Target, single-stranded DNA-binding protein: MLFKTEMIVLGAKSSKGEYNGRPFDSTTVFFKADLQEGDNFVGEVGEQMKWGTSANFDKIKHFEFPLIAEATLEQVSNGKSMTTIIKDLVPKSTPADQKPNQTQKSA

Starting antibody Fv: VH: EVQLVQSGAEVKKPGASVKVSCKASGYTLTQNLVHWVRQAPGQGLEWIGYIDANKRLKTYARKFQGRVTMTADTSTSTVYMELSSLRSEDTAVYYCARLSLIGGQLRQYWGQGTLVTVSS VL: DVQVTQSPSSLSASVGDRVTITCRSSQSLTDSDGNNFLSWYLHKPGKAPQLLIYEGSKRISGVPDRFSGSGSGTDFTLTISSLQPEDFATYYCQQYYSSHRTFGQGTKVEIK

The site lies mostly on β-strands. It includes the target's N-terminal stretch from Met1 to Met7, nonpolar side chains such as Phe31, Met49 and Met82, the acidic Glu47 and Glu70, and a loop carrying Asp34, Gln36 and Glu37. Antibody residues are marked VH or VL and numbered sequentially along each chain; unmarked residues belong to the target. All structures and outcomes here come from computation, not from experiment.

## Candidate 1

What follows from three swaps in separate loops, VH p.Gln31Val / VL p.Phe37Glu / VL p.Ser99His?

Prediction: A large loss of affinity. In the starting design, VH Gln31 rests on Met82, VL Phe37 lies against Leu2, Lys4 and Thr72, and VL Ser99 hydrogen-bonds to Glu70. The candidate cannot be placed reliably on the target, so its new contacts are unknown and no single swap can be blamed.

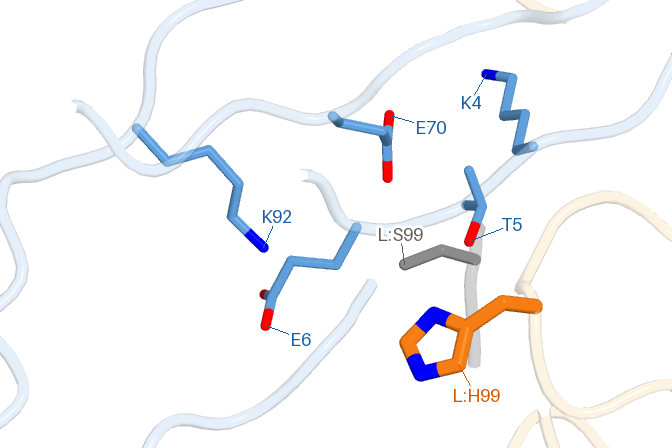
VL p.Ser99His near Lys4, Thr5, Glu6, Glu70 and Lys92, with the old side chain gray, the new one orange and target residues blue. These views use one predicted model apiece and draw its polar contacts as dashes; the description keeps to bonds found in a majority of the models.

## Candidate 2

Does adding a negative charge to CDR-H2 with VH p.Asn54Glu matter?

Prediction: Modelled affinity stays about level. The asparagine has no steady partner, and the glutamate only grazes Glu47. VH Arg56 loses its salt bridge to Glu47 at no evident cost. The starting design remains the incumbent, the best so far.

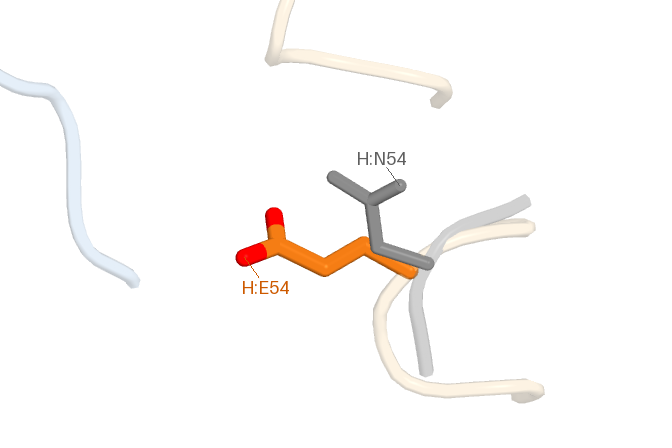
VH p.Asn54Glu, with no target residue near enough to draw.

## Candidate 3

How does a shorter side chain in CDR-H1, VH p.Gln31Ser, fare?

Prediction: Affinity hardly moves, and the swap is dropped. Packing against Met82 gives way to a hydrogen bond with its backbone. New packing appears at Val76 and Met1 while CDR-L3 loses hydrogen bonds to Lys4 and Glu70, so the changes may cancel.

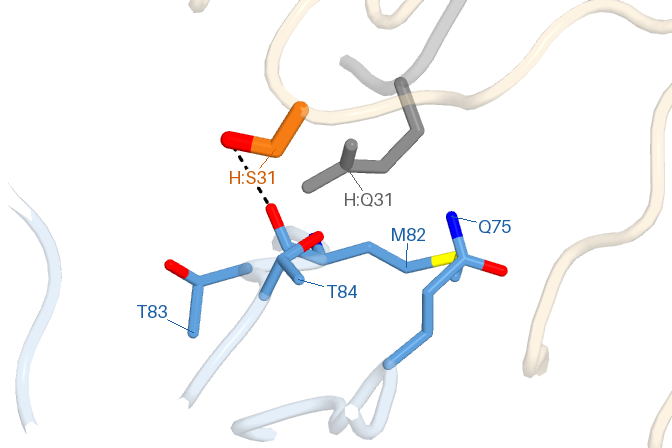
VH p.Gln31Ser beside Gln75, Met82, Thr83 and Thr84.

## Candidate 4

What if VL p.Tyr96Asn removes a ring from CDR-L3?

Prediction: The modelled interaction is about as strong as before. Tyrosine only brushes Leu2 and Lys4, and asparagine still brushes Lys4, so there seems little to lose. The incumbent stays.

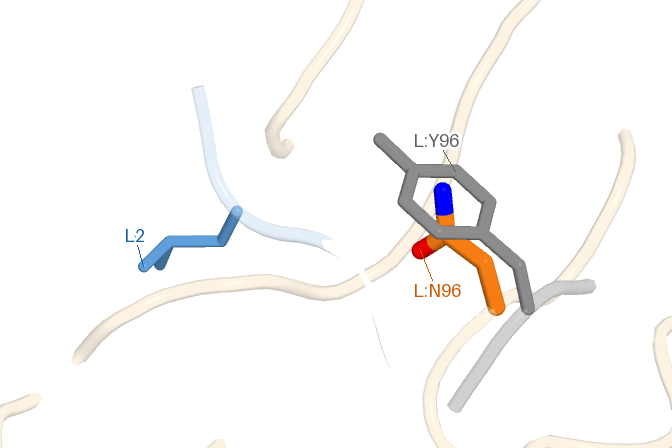
VL p.Tyr96Asn next to Leu2.

## Candidate 5

And what if the same loop trades a charge for a ring, with VL p.Arg101Tyr?

Prediction: Computed affinity increases. Arginine hardly reaches Phe3, whereas tyrosine lies against Lys4 and hydrogen-bonds to its backbone. A ring tipped with a hydroxyl can supply both contacts, and removing a positive charge near a lysine may also help. This candidate becomes the incumbent.

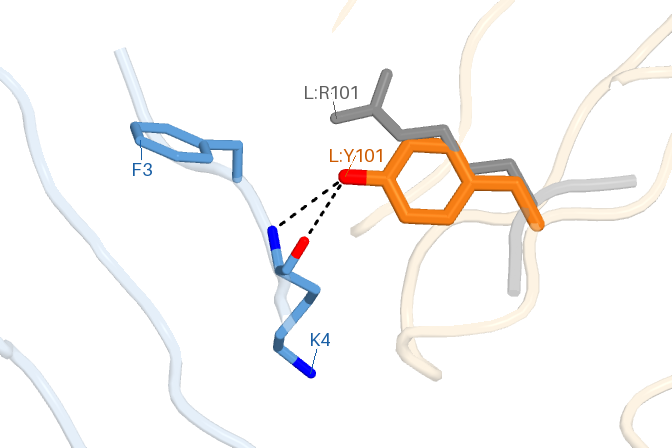
VL p.Arg101Tyr with Phe3 and Lys4.

## Candidate 6

What does an acid in CDR-L3, VL p.Tyr96Glu, do?

Prediction: There is no clear gain or loss. Light contact with Leu2 and Lys4 becomes light contact with Lys4 alone, and the opposite charges form no salt bridge. VH Thr59 picks up a hydrogen bond to Thr5, but the incumbent stands.

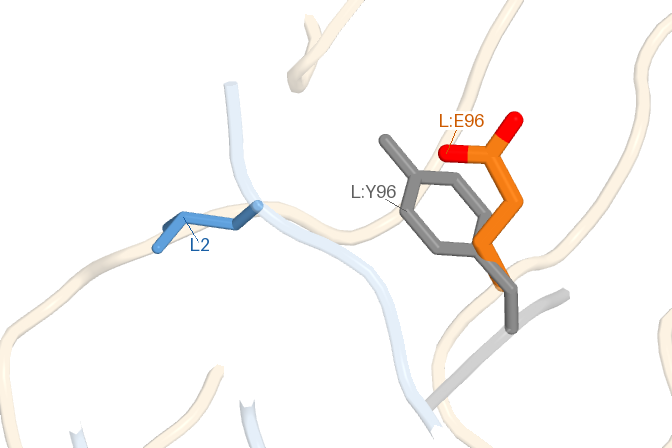
VL p.Tyr96Glu next to Leu2.

## Candidate 7

Does moving a side-chain branch in CDR-H1, VH p.Leu33Ile, change anything?

Prediction: Expected affinity is much the same, so leucine stays. Both isomers sit against Phe3, which appears to accept either shape. Isoleucine also reaches Gln75, and VH Thr59 again bonds to Thr5, without clear benefit.

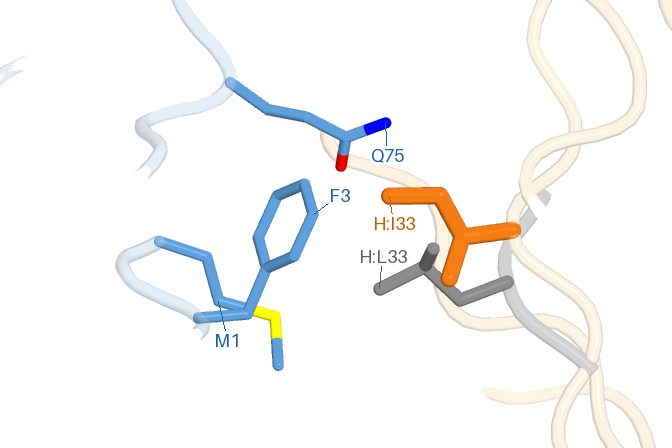
VH p.Leu33Ile among Met1, Phe3 and Gln75.

## Candidate 8

What comes of VH p.Leu57His / VL p.Asp33Ile / VL p.Ser98Gly?

Prediction: Modelled affinity decreases sharply, and no trustworthy bound arrangement emerges. In the incumbent, VH Leu57 leans on Phe31, VL Asp33 has no steady partner, and VL Ser98 skims Lys4 and Glu70. Polar histidine may suit the Phe31 surface poorly, or glycine may loosen CDR-L3, but the effects cannot be separated.

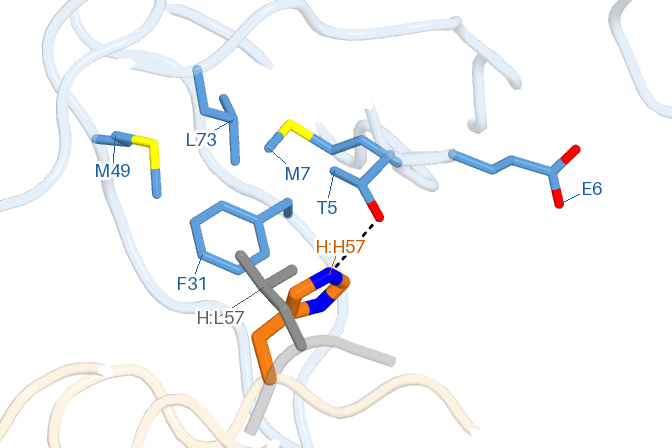
VH p.Leu57His with nearby residues including Met7, Phe31, Met49 and Leu73.

## Candidate 9

How does CDR-L3 respond to VL p.Tyr96Asp / VL p.Tyr97Gln / VL p.Ser99Lys?

Prediction: The modelled interaction gets weaker. VL Lys99 forms a salt bridge with Glu6 but gives up the serine's hydrogen bonds to Glu70. VL Gln97 lacks the backbone hydrogen bond that the tyrosine makes to Lys4, and VL position 96 remains marginal. The lost bonds plausibly outweigh the new charge pair, and the incumbent holds.

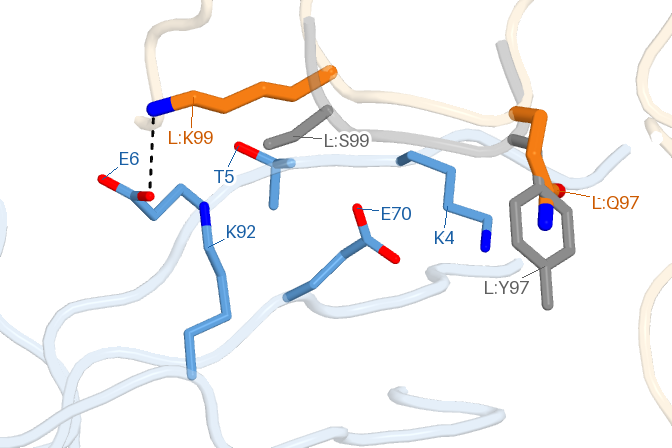
VL p.Ser99Lys / VL p.Tyr97Gln near Lys4, Thr5, Glu6, Glu70 and Lys92.

## Candidate 10

What happens with a smaller ring in CDR-H2, VH p.Tyr50His?

Prediction: A gain in affinity, and a new incumbent. Tyrosine contacts Phe3 and Lys4 and hydrogen-bonds to Thr5 and the Lys4 backbone. Histidine confines its packing and bonding to Thr5. Meanwhile VH Thr59 gains hydrogen bonds to Thr5 and the Glu6 backbone, so the smaller ring may let its neighbours settle against this strand.

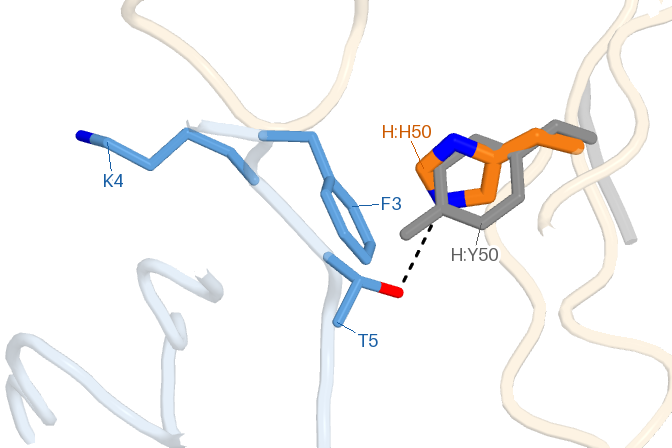
VH p.Tyr50His beside Phe3, Lys4 and Thr5.

## Candidate 11

What is the effect of VH p.Gly103Asp in CDR-H3?

Prediction: Computed affinity is essentially unchanged. Glycine only skims Gly79, and aspartate finds no lasting partner, which suggests a peripheral position. The incumbent is retained.

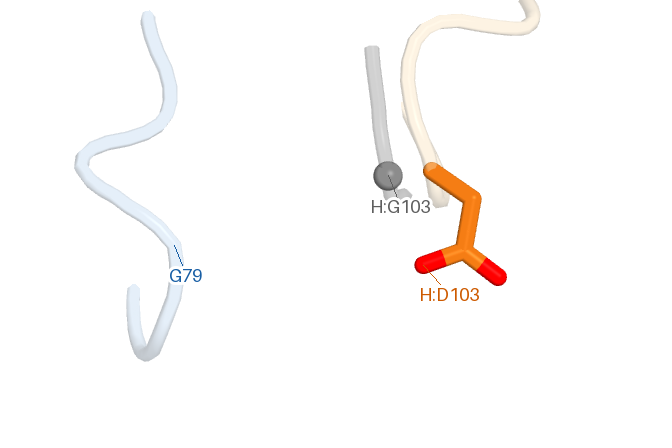
VH p.Gly103Asp near Gly79.

## Candidate 12

Where does VH p.His50Tyr / VH p.Lys55Leu / VL p.Tyr101His lead?

Prediction: The modelled interaction becomes far weaker. VH Lys55 touches Phe31, pairs with Glu47 and bonds to the Gln48 backbone; leucine instead meets Met49 and Thr84. VL His101 loses the bond to the Lys4 backbone. VH Tyr50 regains Phe3, while the VH Thr59 bond to Glu6 disappears. With two earlier gains removed, the leucine cannot be judged separately.

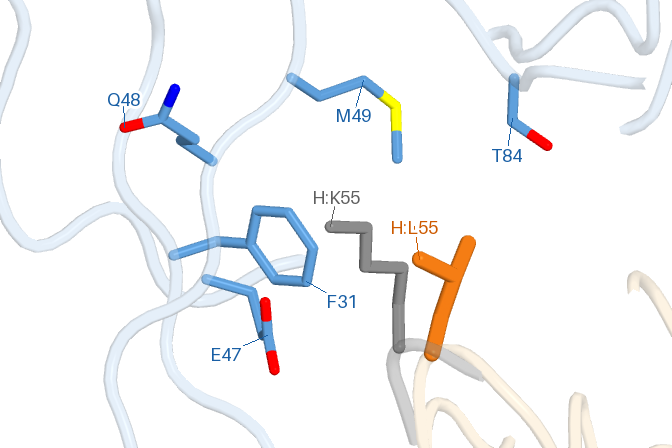
VH p.Lys55Leu with Phe31, Glu47, Gln48, Met49 and Thr84.

## Candidate 13

What about VH p.Lys55Met / VH p.Leu101Val / VL p.Tyr101Phe?

Prediction: Expected affinity decreases. VH Met55 trades the lysine's polar bonds for contact with Met49, keeping Phe31. The shorter VH Val101 holds Met82 but loses Gln75 and Val76. VL Phe101, lacking a hydroxyl, makes no bond to the Lys4 backbone. Any of these may contribute, and none is kept.

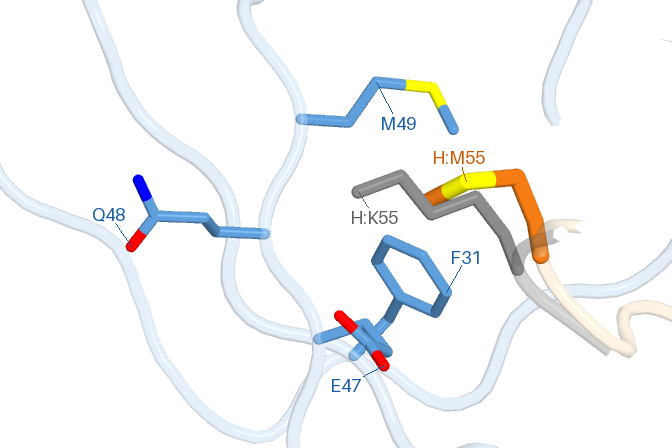
VH p.Lys55Met with Phe31, Glu47, Gln48 and Met49.

## Candidate 14

How does VH p.Lys55Tyr / VH p.Arg56Gly / VH p.Gly103Asp compare?

Prediction: The modelled interaction gets stronger, and all three swaps pass into the incumbent. VH Tyr55 spans Phe31, Met49 and Thr84, and VH Gly56 bonds backbone to backbone with Asp34. The salt bridges from the lysine and arginine to Glu47 are gone, so covering this largely nonpolar patch may be worth more. The aspartate still has no steady partner and is neutral alone, which points to the CDR-H2 pair without separating its members.

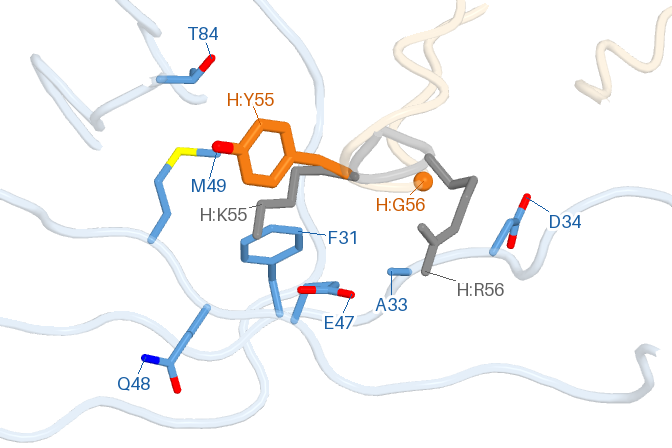
VH p.Lys55Tyr / VH p.Arg56Gly amid residues including Phe31, Asp34, Glu47, Met49 and Thr84.

## Candidate 15

Does a hydroxyl in CDR-H2, from VH p.Ala53Ser, make a difference?

Prediction: Modelled affinity holds roughly steady. Neither side chain keeps contact with the target, and alanine stays.

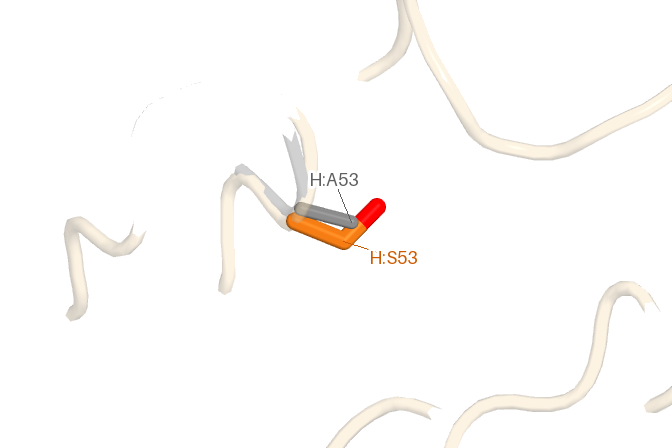
VH p.Ala53Ser, with no target residue within drawing range.

## Candidate 16

What does a larger ring in CDR-L3, VL p.Tyr101Trp, bring?

Prediction: A large loss of affinity. Tryptophan keeps neither the packing nor the hydrogen bond at Lys4. Elsewhere VH Leu101 leaves Met82, VL Phe37 leaves Thr72, and VL Glu55 loses its bond to the Leu2 backbone. The bulkier ring may shift the wider interface.

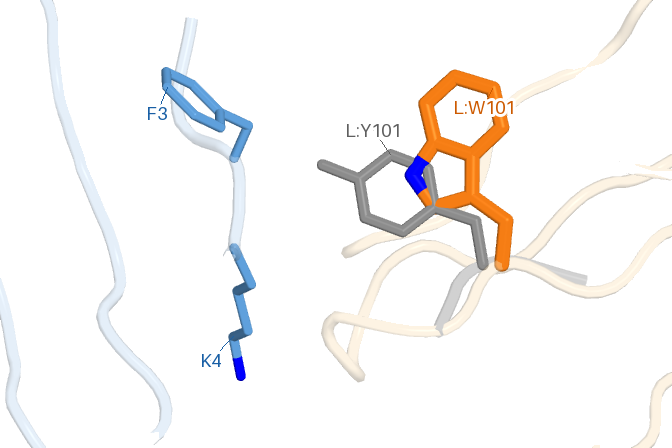
VL p.Tyr101Trp with Phe3 and Lys4.

## What the target favors

The best design is candidate 14, with a large predicted gain over the start. It carries VH p.Tyr50His / VH p.Lys55Tyr / VH p.Arg56Gly / VH p.Gly103Asp / VL p.Arg101Tyr.

Final sequence: VH: EVQLVQSGAEVKKPGASVKVSCKASGYTLTQNLVHWVRQAPGQGLEWIGHIDANYGLKTYARKFQGRVTMTADTSTSTVYMELSSLRSEDTAVYYCARLSLIDGQLRQYWGQGTLVTVSS VL: DVQVTQSPSSLSASVGDRVTITCRSSQSLTDSDGNNFLSWYLHKPGKAPQLLIYEGSKRISGVPDRFSGSGSGTDFTLTISSLQPEDFATYYCQQYYSSHYTFGQGTKVEIK

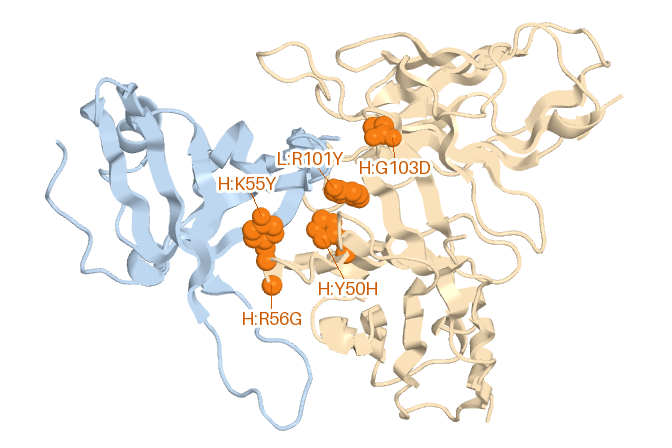
The final complex, with the target pale blue, the binder pale orange and side chains that differ from the start as orange spheres.

The predictions favor well-fitted hydrogen bonding along the target's N-terminal strand. Single swaps support VL Tyr101 at Lys4 and VH His50 at Thr5. Around them, VH Thr59 bonds to Thr5 and Glu6, VL Tyr97 to Lys4, and the small VL Ser99 to Glu70.

They also favor nonpolar cover, though this evidence comes mainly from contacts and combined swaps. VH Tyr55, next to VH Gly56, lies over Phe31 and Met49, with VH Leu57 on Met7 and Phe31, VH Leu33 on Phe3, VH Leu101 on Met82 and VL Phe37 on Leu2. Framework residues including VH Thr71 and VH Thr74 hold the Gln36–Glu37 loop, but are untested.

Salt bridges to Glu47 appear dispensable, and the single swaps at VH positions 31, 33, 53, 54 and 103 and VL position 96 change little. The predictions argue against tryptophan at VL position 101, and against combinations that remove that tyrosine's hydroxyl, replace VL Ser99 with a large residue, or put polar side chains in place of VL Phe37 or VH Leu57.